Student: What surface does this nanobody cover on its target, a chalcone isomerase family protein from Alloalcanivorax?

Target: MFAVVLCPILSATVGARPFDAMPACSQAEVKALRFITVGRASLHRPDCNTTSPLSAPLRLDFTYYREIPGDAFAKAARKIIKRNLPAVAFKRLASRIDAFNAAYQTIQEGDRYSLDYHADGTLVLLLNGEAVAREKGDDFASAYLSIWFGERPYSDALKAALMDVGS

Starting nanobody: EVQLVESGGGLVQAGGSLRLFCAASGFPSDSIFSAWLRQAPGKRREWVALIQQSGRTEYADSVKDRFTISRDNAKNTVSLQMNSLKPEDTAIYFCARLGLDFELLWGQGTQVTVSS

A model of the two together, with the target as the first chain:
């Protein structure tokens, strides 16, 4: 049995892609109008048994099936973060949120956004694997992830599906 | 506080045509897409036609080549031209819109009845 050694690579040289190796712990369809699937989301973590969805490192992947304008992402993100935070906290973060959201681009069918939350507290937005925005701080990352995991998330059904990691 | 209003429904004989209109009132916002859905008696609501912001259209197989969705951005309206109508097309027709803030808007619906 010869399937042995396409394991070529220096596993000790970790730095480049820890997020690509993280397993998908959950996935769900993203729906509009309750009847129209616009994409699929997946949550990736080093250990799928963790109890905290906001613990770094993690990746949220979104693959889209339809054209979505970039300013739609920016508007939705700002609105949902604002409703999940106290007003004072939102005011402190607003300029950083707006700067991060300015990186959203119009996407086409098959395009993928990823949010990578790094152990050093950096949140990175990637479009098709290329970083388009980054912002440092666990305060920012927690606020941003509240879009999906906050008390008033984008979708309660999506939150429940992504949080159901084999419990 | 409904912002979408359908019109153009009514009674029509089989083989006939009807044009539905959906007007948005209030401050207009661009949409990710607009759609027509329908609900026949005793059936689940189903989508019928969709138009994306780019103008790309999609249709359910049951209405393909008979129905045409179109949009007039200047008037903030979406319409559905329905040709070669069949009794099976009898339903309440709803317009819907997914706004750029991912907010869902629904109309109240308009009845279409196709007599044999």
């Amino acid at each position: 049995m010869f399937a042995v050694v396409l394991c070529p690579i220096l596993s000790a040289t970790v730095g480049a892609r820890p997020f690509d190796a993280m397993p998908a712990c959950s996935q769900a369809e993203v729906k509009a109008l309750r009847f129209i699937t616009v994409g699929r989301a997946s949550l990736h973590r080093p250990d799928c048994n963790t109890t905290s969805p906001l613990s770094a490192p993690l990746r949220l992947d979104f693959t889209y099936y339809r054209e979505i304008p970039g300013d739609a992402f920016a508007k939705a993100a700002r609105k949902i973060i604002k409703r999940n935070l106290p007003a004072v906290a939102f005011k402190r973060l607003a300029s950083r949120i707006d700067a991060f959201n300015a990186a959203y681009q119009t996407i086409q069918e098959g395009d993928r956004y990823s949010l990578d939350y790094h152990a050093d507290g950096t949140l990175v937005l990637l479009l098709n694997g290329e970083a388009v925005a980054r912002e440092k701080g666990d305060d920012f990352a927690s606020a941003y992830l509240s879009i999906w995991f906050g008390e008033r998330p984008y979708s309660d059904a999506l939150k429940a599906a992504l949080m159901d990691v084999g419990s | 506080e409904v912002q979408l209003v359908e019109s153009g429904g009514g009674l029509v004989q089989a083989g006939g045509s009807l044009r539905l209109f959906c007007a948005a009132s209030g401050f207009p916002s661009d949409s990710i897409f607009s759609a027509w859905l329908r609900q026949a008696p005793g059936k689940r609501r189903e989508w019928v036609a969709l138009i994306q912001q780019s103008g790309r259209t999609e249709y359910a197989d049951s209405v393909k080549d008979r129905f045409t969705i179109s949009r007039d951005n200047a008037k903030n309206t979406v319409s559905l031209q329905m040709n070669s109508l069949k009794p099976e097309d009898t339903a309440i027709y709803f317009c819907a819109r997914l706004g750029l803030d991912f907010e869902l808007l629904w109309g109240q619906g308009t009845q279409v009845t196709v007599s044999s």

Tutor: It covers a greasy strand and loop patch from target Ala32 to Val38, the Arg66 to Pro69 loop, a helix from Asp71 to Lys79, and Tyr154. Numbering is sequential along each chain rather than by antibody convention. All structures and binding effects here are computed, not measured.

Student: Round one puts tyrosine in place of the binder's Arg56 and tryptophan in place of Asp101, which form salt bridges with target Glu109 and Lys79, respectively.

Tutor: The pair ranks worse than the starting design, which remains the baseline, our best so far. No reliable pose emerges, but giving up charge pairs is a plausible cost.

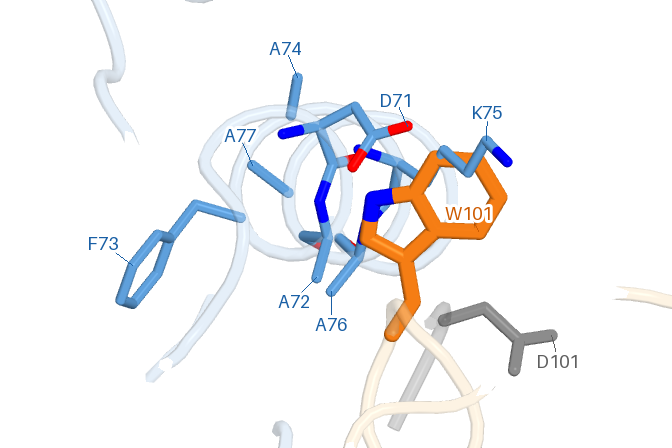
Tryptophan (orange) in place of Asp101 (gray), laid onto the earlier pose beside target Asp71 to Ala77 (blue). Throughout, dashed lines are the polar contacts of just the one model drawn; a bond that most other predictions lack is treated as absent in the text.

Student: What about tryptophan in place of both Ala96, against target Leu33, and Glu103, paired with target Lys79?

Tutor: That is a far poorer predicted binder, with an uncertain pose. Tryptophan may crowd the space alanine fills, and it cannot replace glutamate's charge.

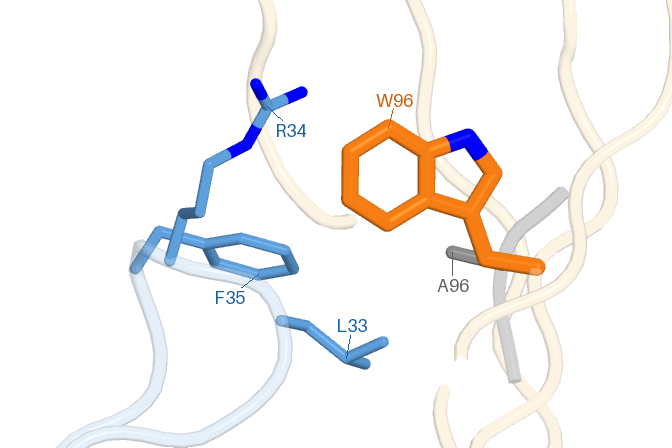
Tryptophan in place of Ala96, near target Leu33, Arg34 and Phe35.

Student: In CDR2, Leu50 rests on target Ile36, and Gln52 hydrogen-bonds to the target's Glu67 backbone. Suppose alanine and valine take their respective places?

Tutor: This is expected to reduce affinity. The model cannot place the binder confidently; perhaps the shorter side chains no longer reach their partners.

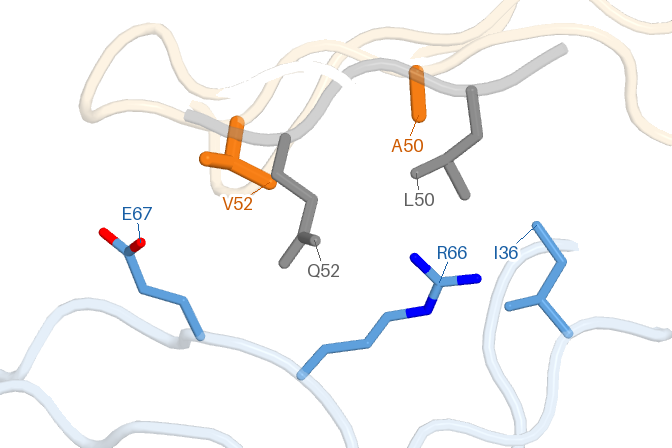
Alanine in place of Leu50 and valine in place of Gln52, near target Ile36, Arg66 and Glu67.

Student: Next comes leucine in place of that same Gln52, with tryptophan in place of Phe102, which sits in CDR3 against target Ile68, Ala72, Ala76 and Tyr154.

Tutor: Together they are computed to be favorable, and both enter the baseline. Leu52 lies along target Arg66 and Glu67. Trp102 keeps phenylalanine's partners, reaches target Val38 and hydrogen-bonds to the Ala72 backbone. The larger ring probably fills this hollow better, and its NH offers a bond phenylalanine cannot make, though either change could contribute.

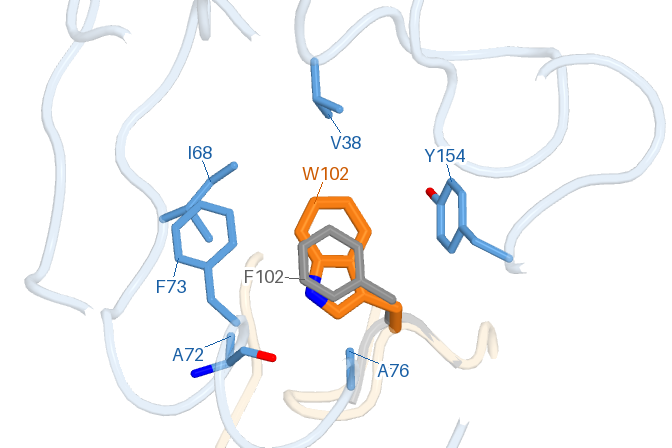
Tryptophan in place of Phe102, among target Val38, Ile68, Ala72, Phe73, Ala76 and Tyr154.

Student: Round five has glutamate in place of Leu52 and phenylalanine in place of Trp102, plus phenylalanine in place of Leu104, which touches target Leu33.

Tutor: It ranks worse. Glu52 pairs with target Arg66 and Phe104 adds target Ala32, but Phe102, while touching Phe73, loses Val38 and the backbone bond. Binder Ser54 also loses its backbone hydrogen bond to target Glu67. Those losses may outweigh the gains.

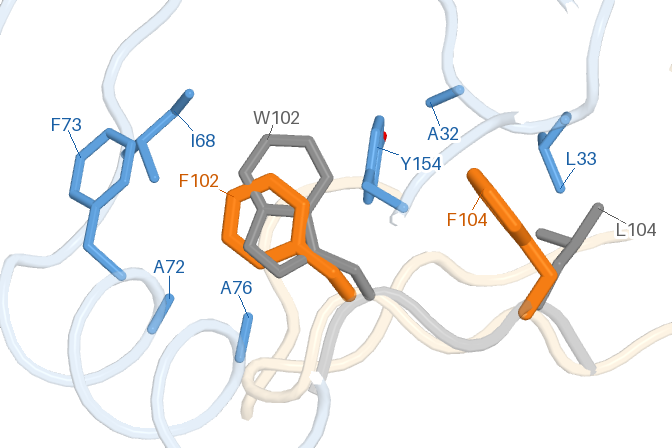
Phenylalanine in place of both Trp102 and Leu104, with target Ala32, Leu33, Ile68, Ala72 and Tyr154.

Student: And if we restore Gln52 and Phe102, with leucine in place of CDR1's Phe33, which now contacts target Ala32 and Ile36?

Tutor: The combination is predicted to be deleterious. The new leucine meets the target's Leu33, Gln52 only grazes target Arg66 and Glu67, and Phe102 again lacks tryptophan's hydrogen bond. Undoing round four could explain this without implicating position 33.

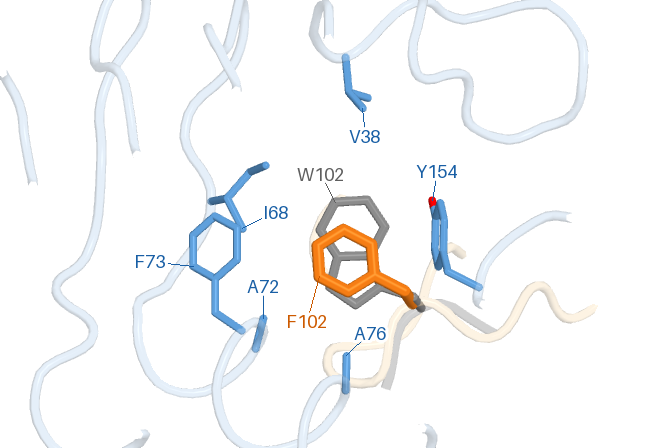
Phenylalanine in place of Trp102, near target Val38, Ile68, Ala72, Ala76 and Tyr154.

Student: Round seven puts asparagine in place of Phe33 and Leu52, and arginine in place of Leu104. These cover the target's greasy patch and its Arg66 and Glu67.

Tutor: It ranks far worse, with no dependable pose. Polar groups are costly to bury against hydrocarbon, which may matter at binder positions 33 and 104.

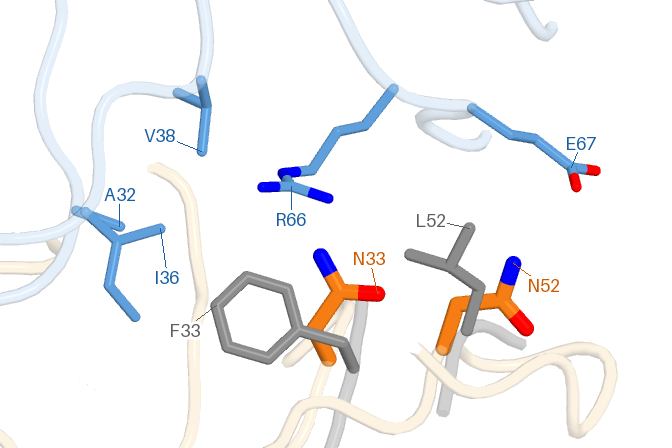
Asparagine in place of Phe33 and Leu52, near target Ala32, Ile36, Val38, Arg66 and Glu67.

Student: How about histidine in place of Phe33, over that patch, and glutamine in place of Leu100, which leans on target Pro69?

Tutor: These are computed to be strongly unfavorable, and the pose is unresolved. Histidine keeps a ring, but both changes probably bring too much polarity to nonpolar partners.

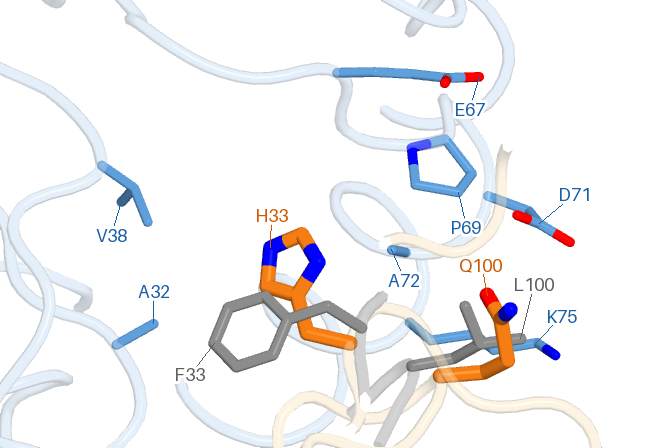
Histidine in place of Phe33 and glutamine in place of Leu100, near target Ala32, Val38, Pro69 and Ala72.

Student: Round nine uses tyrosine in place of Trp102, in its hollow beside the helix, and valine in place of Leu104, on target Leu33.

Tutor: This is predicted to be neutral, so the baseline stays. Tyr102 retains target Ala72, Ala76 and Tyr154 but loses Val38, Ile68 and the hydrogen bond. Val104 still touches target Leu33, now joined by binder Trp106, which may compensate.

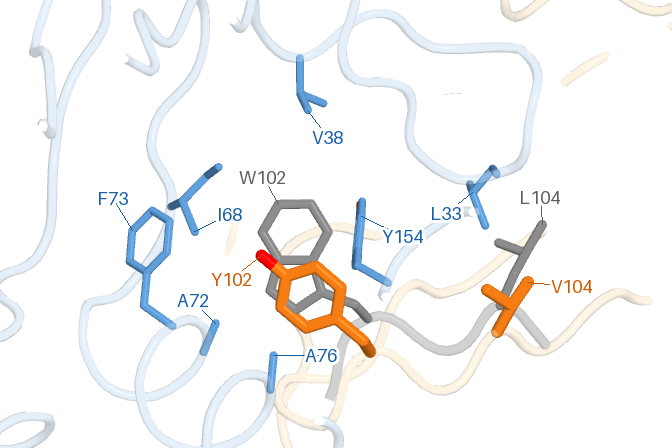
Tyrosine in place of Trp102 and valine in place of Leu104, with target Leu33, Ala72, Ala76 and Tyr154.

Student: What of lysine in place of Leu52, beside target Arg66 and Glu67, and asparagine in place of Ser54, which hydrogen-bonds to that glutamate?

Tutor: The result is a much poorer predicted binder whose placement is unclear. Lysine might be repelled by target Arg66, and asparagine might spoil serine's close fit.

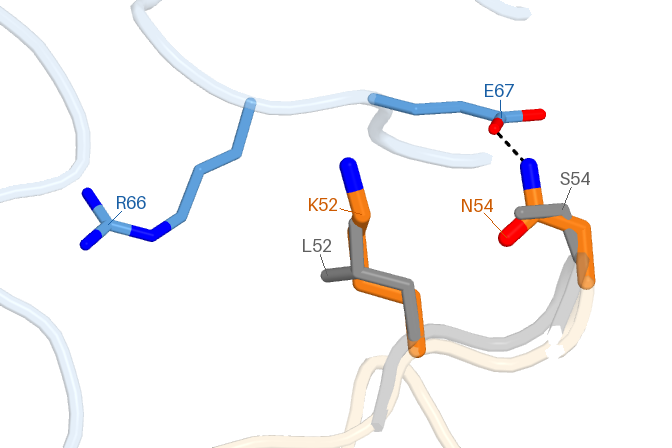
Lysine in place of Leu52 and asparagine in place of Ser54, by target Arg66 and Glu67.

Student: Then there is methionine in place of Leu98, which skims target Ala32, and asparagine in place of Asp101, which contacts target Lys75 and pairs with Lys79.

Tutor: Affinity is expected to fall. Met98 settles against target Ala32, but Asn101 only brushes Ala76 and Lys79. Asparagine has aspartate's shape without its charge, so the missing salt bridge is a likely cause.

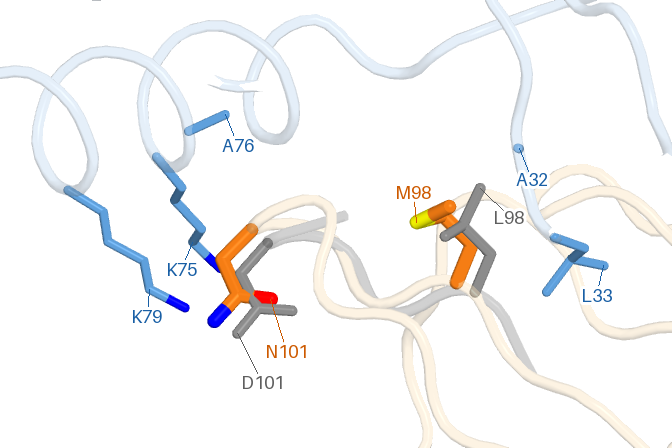
Methionine in place of Leu98 and asparagine in place of Asp101, near target Ala32, Lys75 and Lys79.

Student: Round twelve puts leucine in place of Ile32, tyrosine in place of Ser54 and lysine in place of Arg56. The originals, in order, rest on target Pro69 and Ala72, bond to Glu67, and hardly reach Glu109.

Tutor: It ranks much worse and yields no trustworthy pose. Tyrosine is the most drastic change and may not fit serine's space, but the effects cannot be separated.

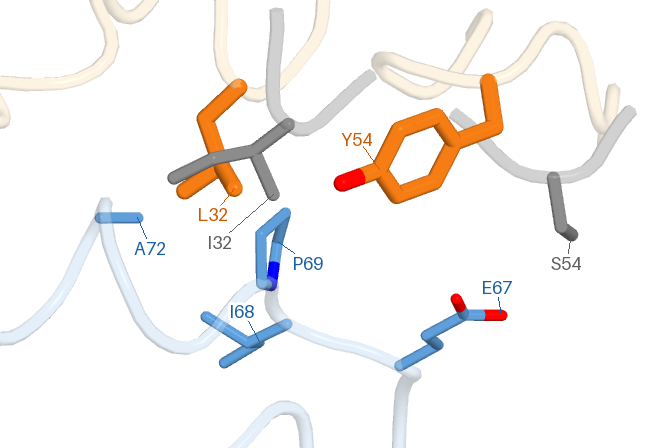
Leucine in place of Ile32 and tyrosine in place of Ser54, near target Glu67, Pro69 and Ala72.

Student: Suppose we put aspartate in place of Leu52 and Glu103, and valine in place of Leu104? They currently meet target Arg66 and Glu67, Lys79, and Leu33, respectively.

Tutor: That ranks about level, leaving the baseline unchanged. Asp103 keeps the salt bridge and Val104 keeps its contact. Asp52 sits near the like-charged target Glu67, while binder Phe33 and Leu50 pick up target Arg66, possibly offsetting the repulsion.

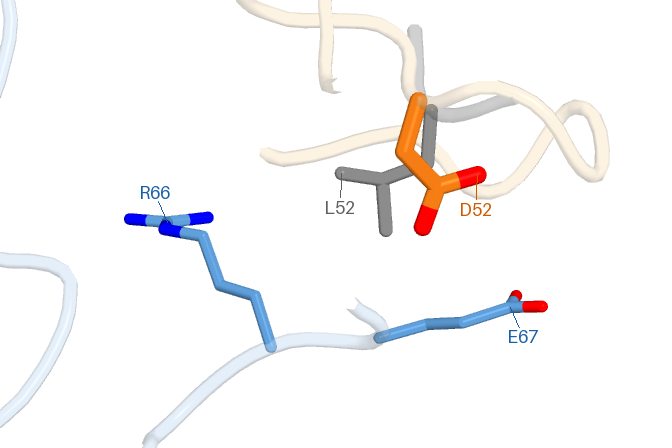
Aspartate in place of Leu52, beside target Arg66 and Glu67.

Student: And lysine in place of Ile32, on target Pro69 and Ala72, with tyrosine in place of Arg56, at the fringe near target Glu109?

Tutor: These are predicted to be highly deleterious, with no clear pose. A charge probably suits that nonpolar spot badly, although tyrosine may share the blame.

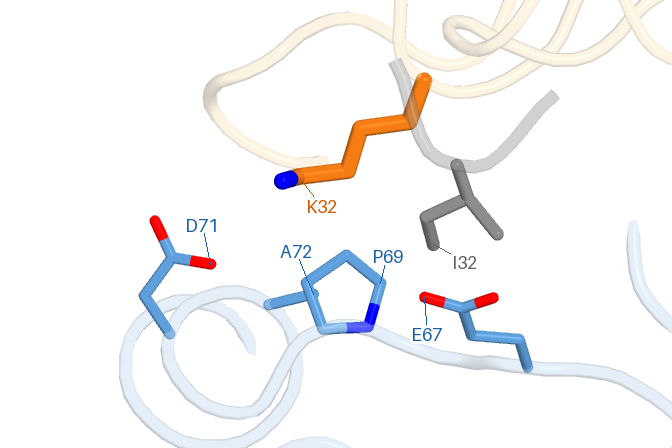
Lysine in place of Ile32, near target Glu67, Pro69, Asp71 and Ala72.

Student: Round fifteen has leucine in place of Phe33, serine in place of Arg56 and proline in place of Leu104. The originals touch target Ala32 and Ile36, faintly Glu109, and Leu33, respectively.

Tutor: This is expected to enhance affinity greatly, and all three join the baseline. Binder Leu33 and Pro104 touch the greasy patch only lightly, Ser56 has no lasting partner, and binder Leu98 and Trp106 gain target Leu33. These contacts don't explain so large a gain. Smaller side chains may let the binder settle closer, or proline may stiffen CDR3.

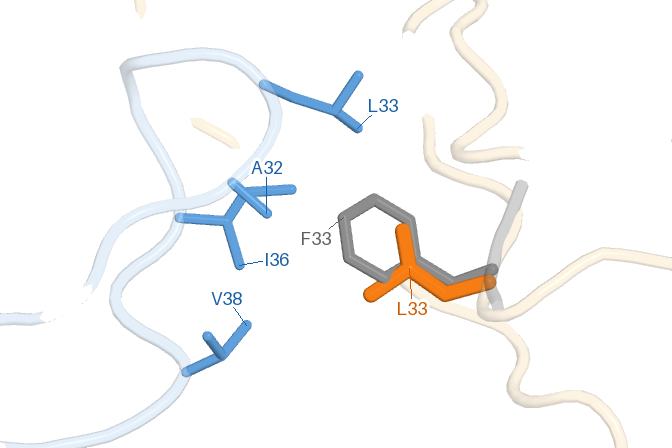
Leucine in place of Phe33, near target Ala32, Leu33, Ile36 and Val38.

Student: What about glutamate in place of both binder Leu33, grazing target Leu33 and Ile36, and Asp101, now just brushing target Lys75, Ala76 and Lys79?

Tutor: The variant ranks far worse, without a convincing pose. Even a light contact may be a poor place for charge when the surroundings are greasy, though the longer acid at 101 could also hurt.

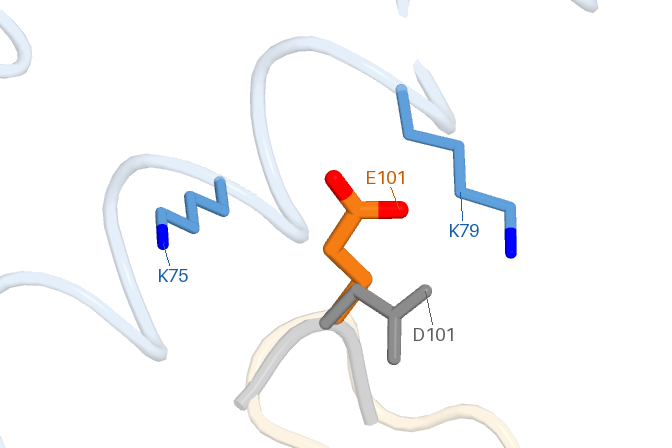
Glutamate in place of Asp101, near target Lys75 and Lys79.

Student: Round seventeen also puts glutamate in place of Asp101, with glutamine in place of Ala35, barely against target Leu33 and Ile36, and phenylalanine in place of Leu100, on target Pro69.

Tutor: It is computed to be very unfavorable. Glu101 pairs with target Lys79, Gln35 meets Ile36, and Phe100 adds Asp71 and Ala72. Yet binder Trp47 and Leu50 lose target Ile36, and Ser54 loses its backbone bond, suggesting that the added bulk displaces existing contacts.

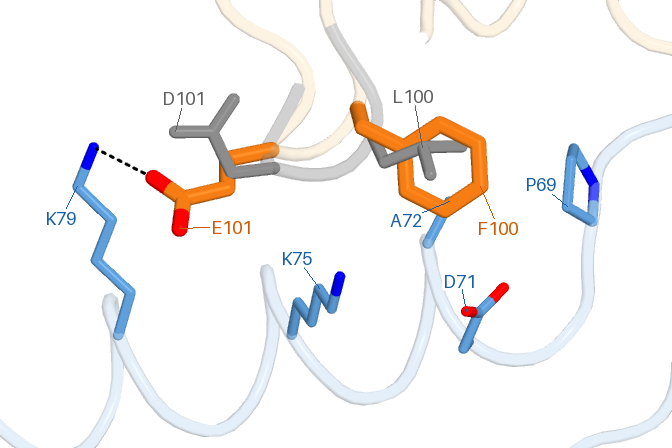
Phenylalanine in place of Leu100 and glutamate in place of Asp101, near target Pro69, Asp71, Ala72 and Lys79.

Student: Which design comes out best overall?

Tutor: The one from round fifteen, carrying Leu33, Leu52, Ser56, Trp102 and Pro104. It is a far better predicted binder than the start, with moderate confidence in its interface.

Final nanobody: EVQLVESGGGLVQAGGSLRLFCAASGFPSDSILSAWLRQAPGKRREWVALILQSGSTEYADSVKDRFTISRDNAKNTVSLQMNSLKPEDTAIYFCARLGLDWEPLWGQGTQVTVSS

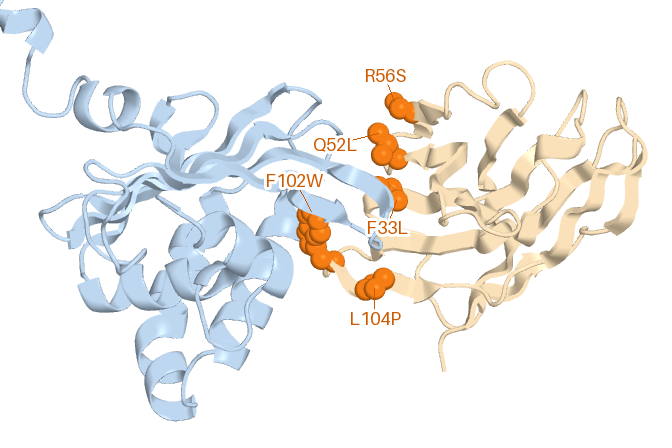
The final complex, with the target pale blue, the binder pale orange and side chains differing from the start as orange spheres.

Student: So what does this target want from a binder?

Tutor: The predictions favor nonpolar cover for target Leu33, Phe35 and Ile36, supplied by binder Leu37, Trp47, Leu50, Ala96, Leu98 and Trp106, with modest nonpolar side chains at 33 and 104. They favor a large aromatic at binder 102, preferably tryptophan, between target Val38 and the helix, and aliphatic residues at 32 and 100 against target Pro69.

On the polar side, they favor binder Ser54 bonding to target Glu67, Glu58 pairing with Arg66, an acid at 103 for Lys79, and keeping Asp101. Position 52 appears more tolerant, and 56 needs no contact. They disfavor polar groups against the greasy surfaces and extra bulk at binder 35, 54 or 96. Since every round combines changes, these single-position preferences remain inferences.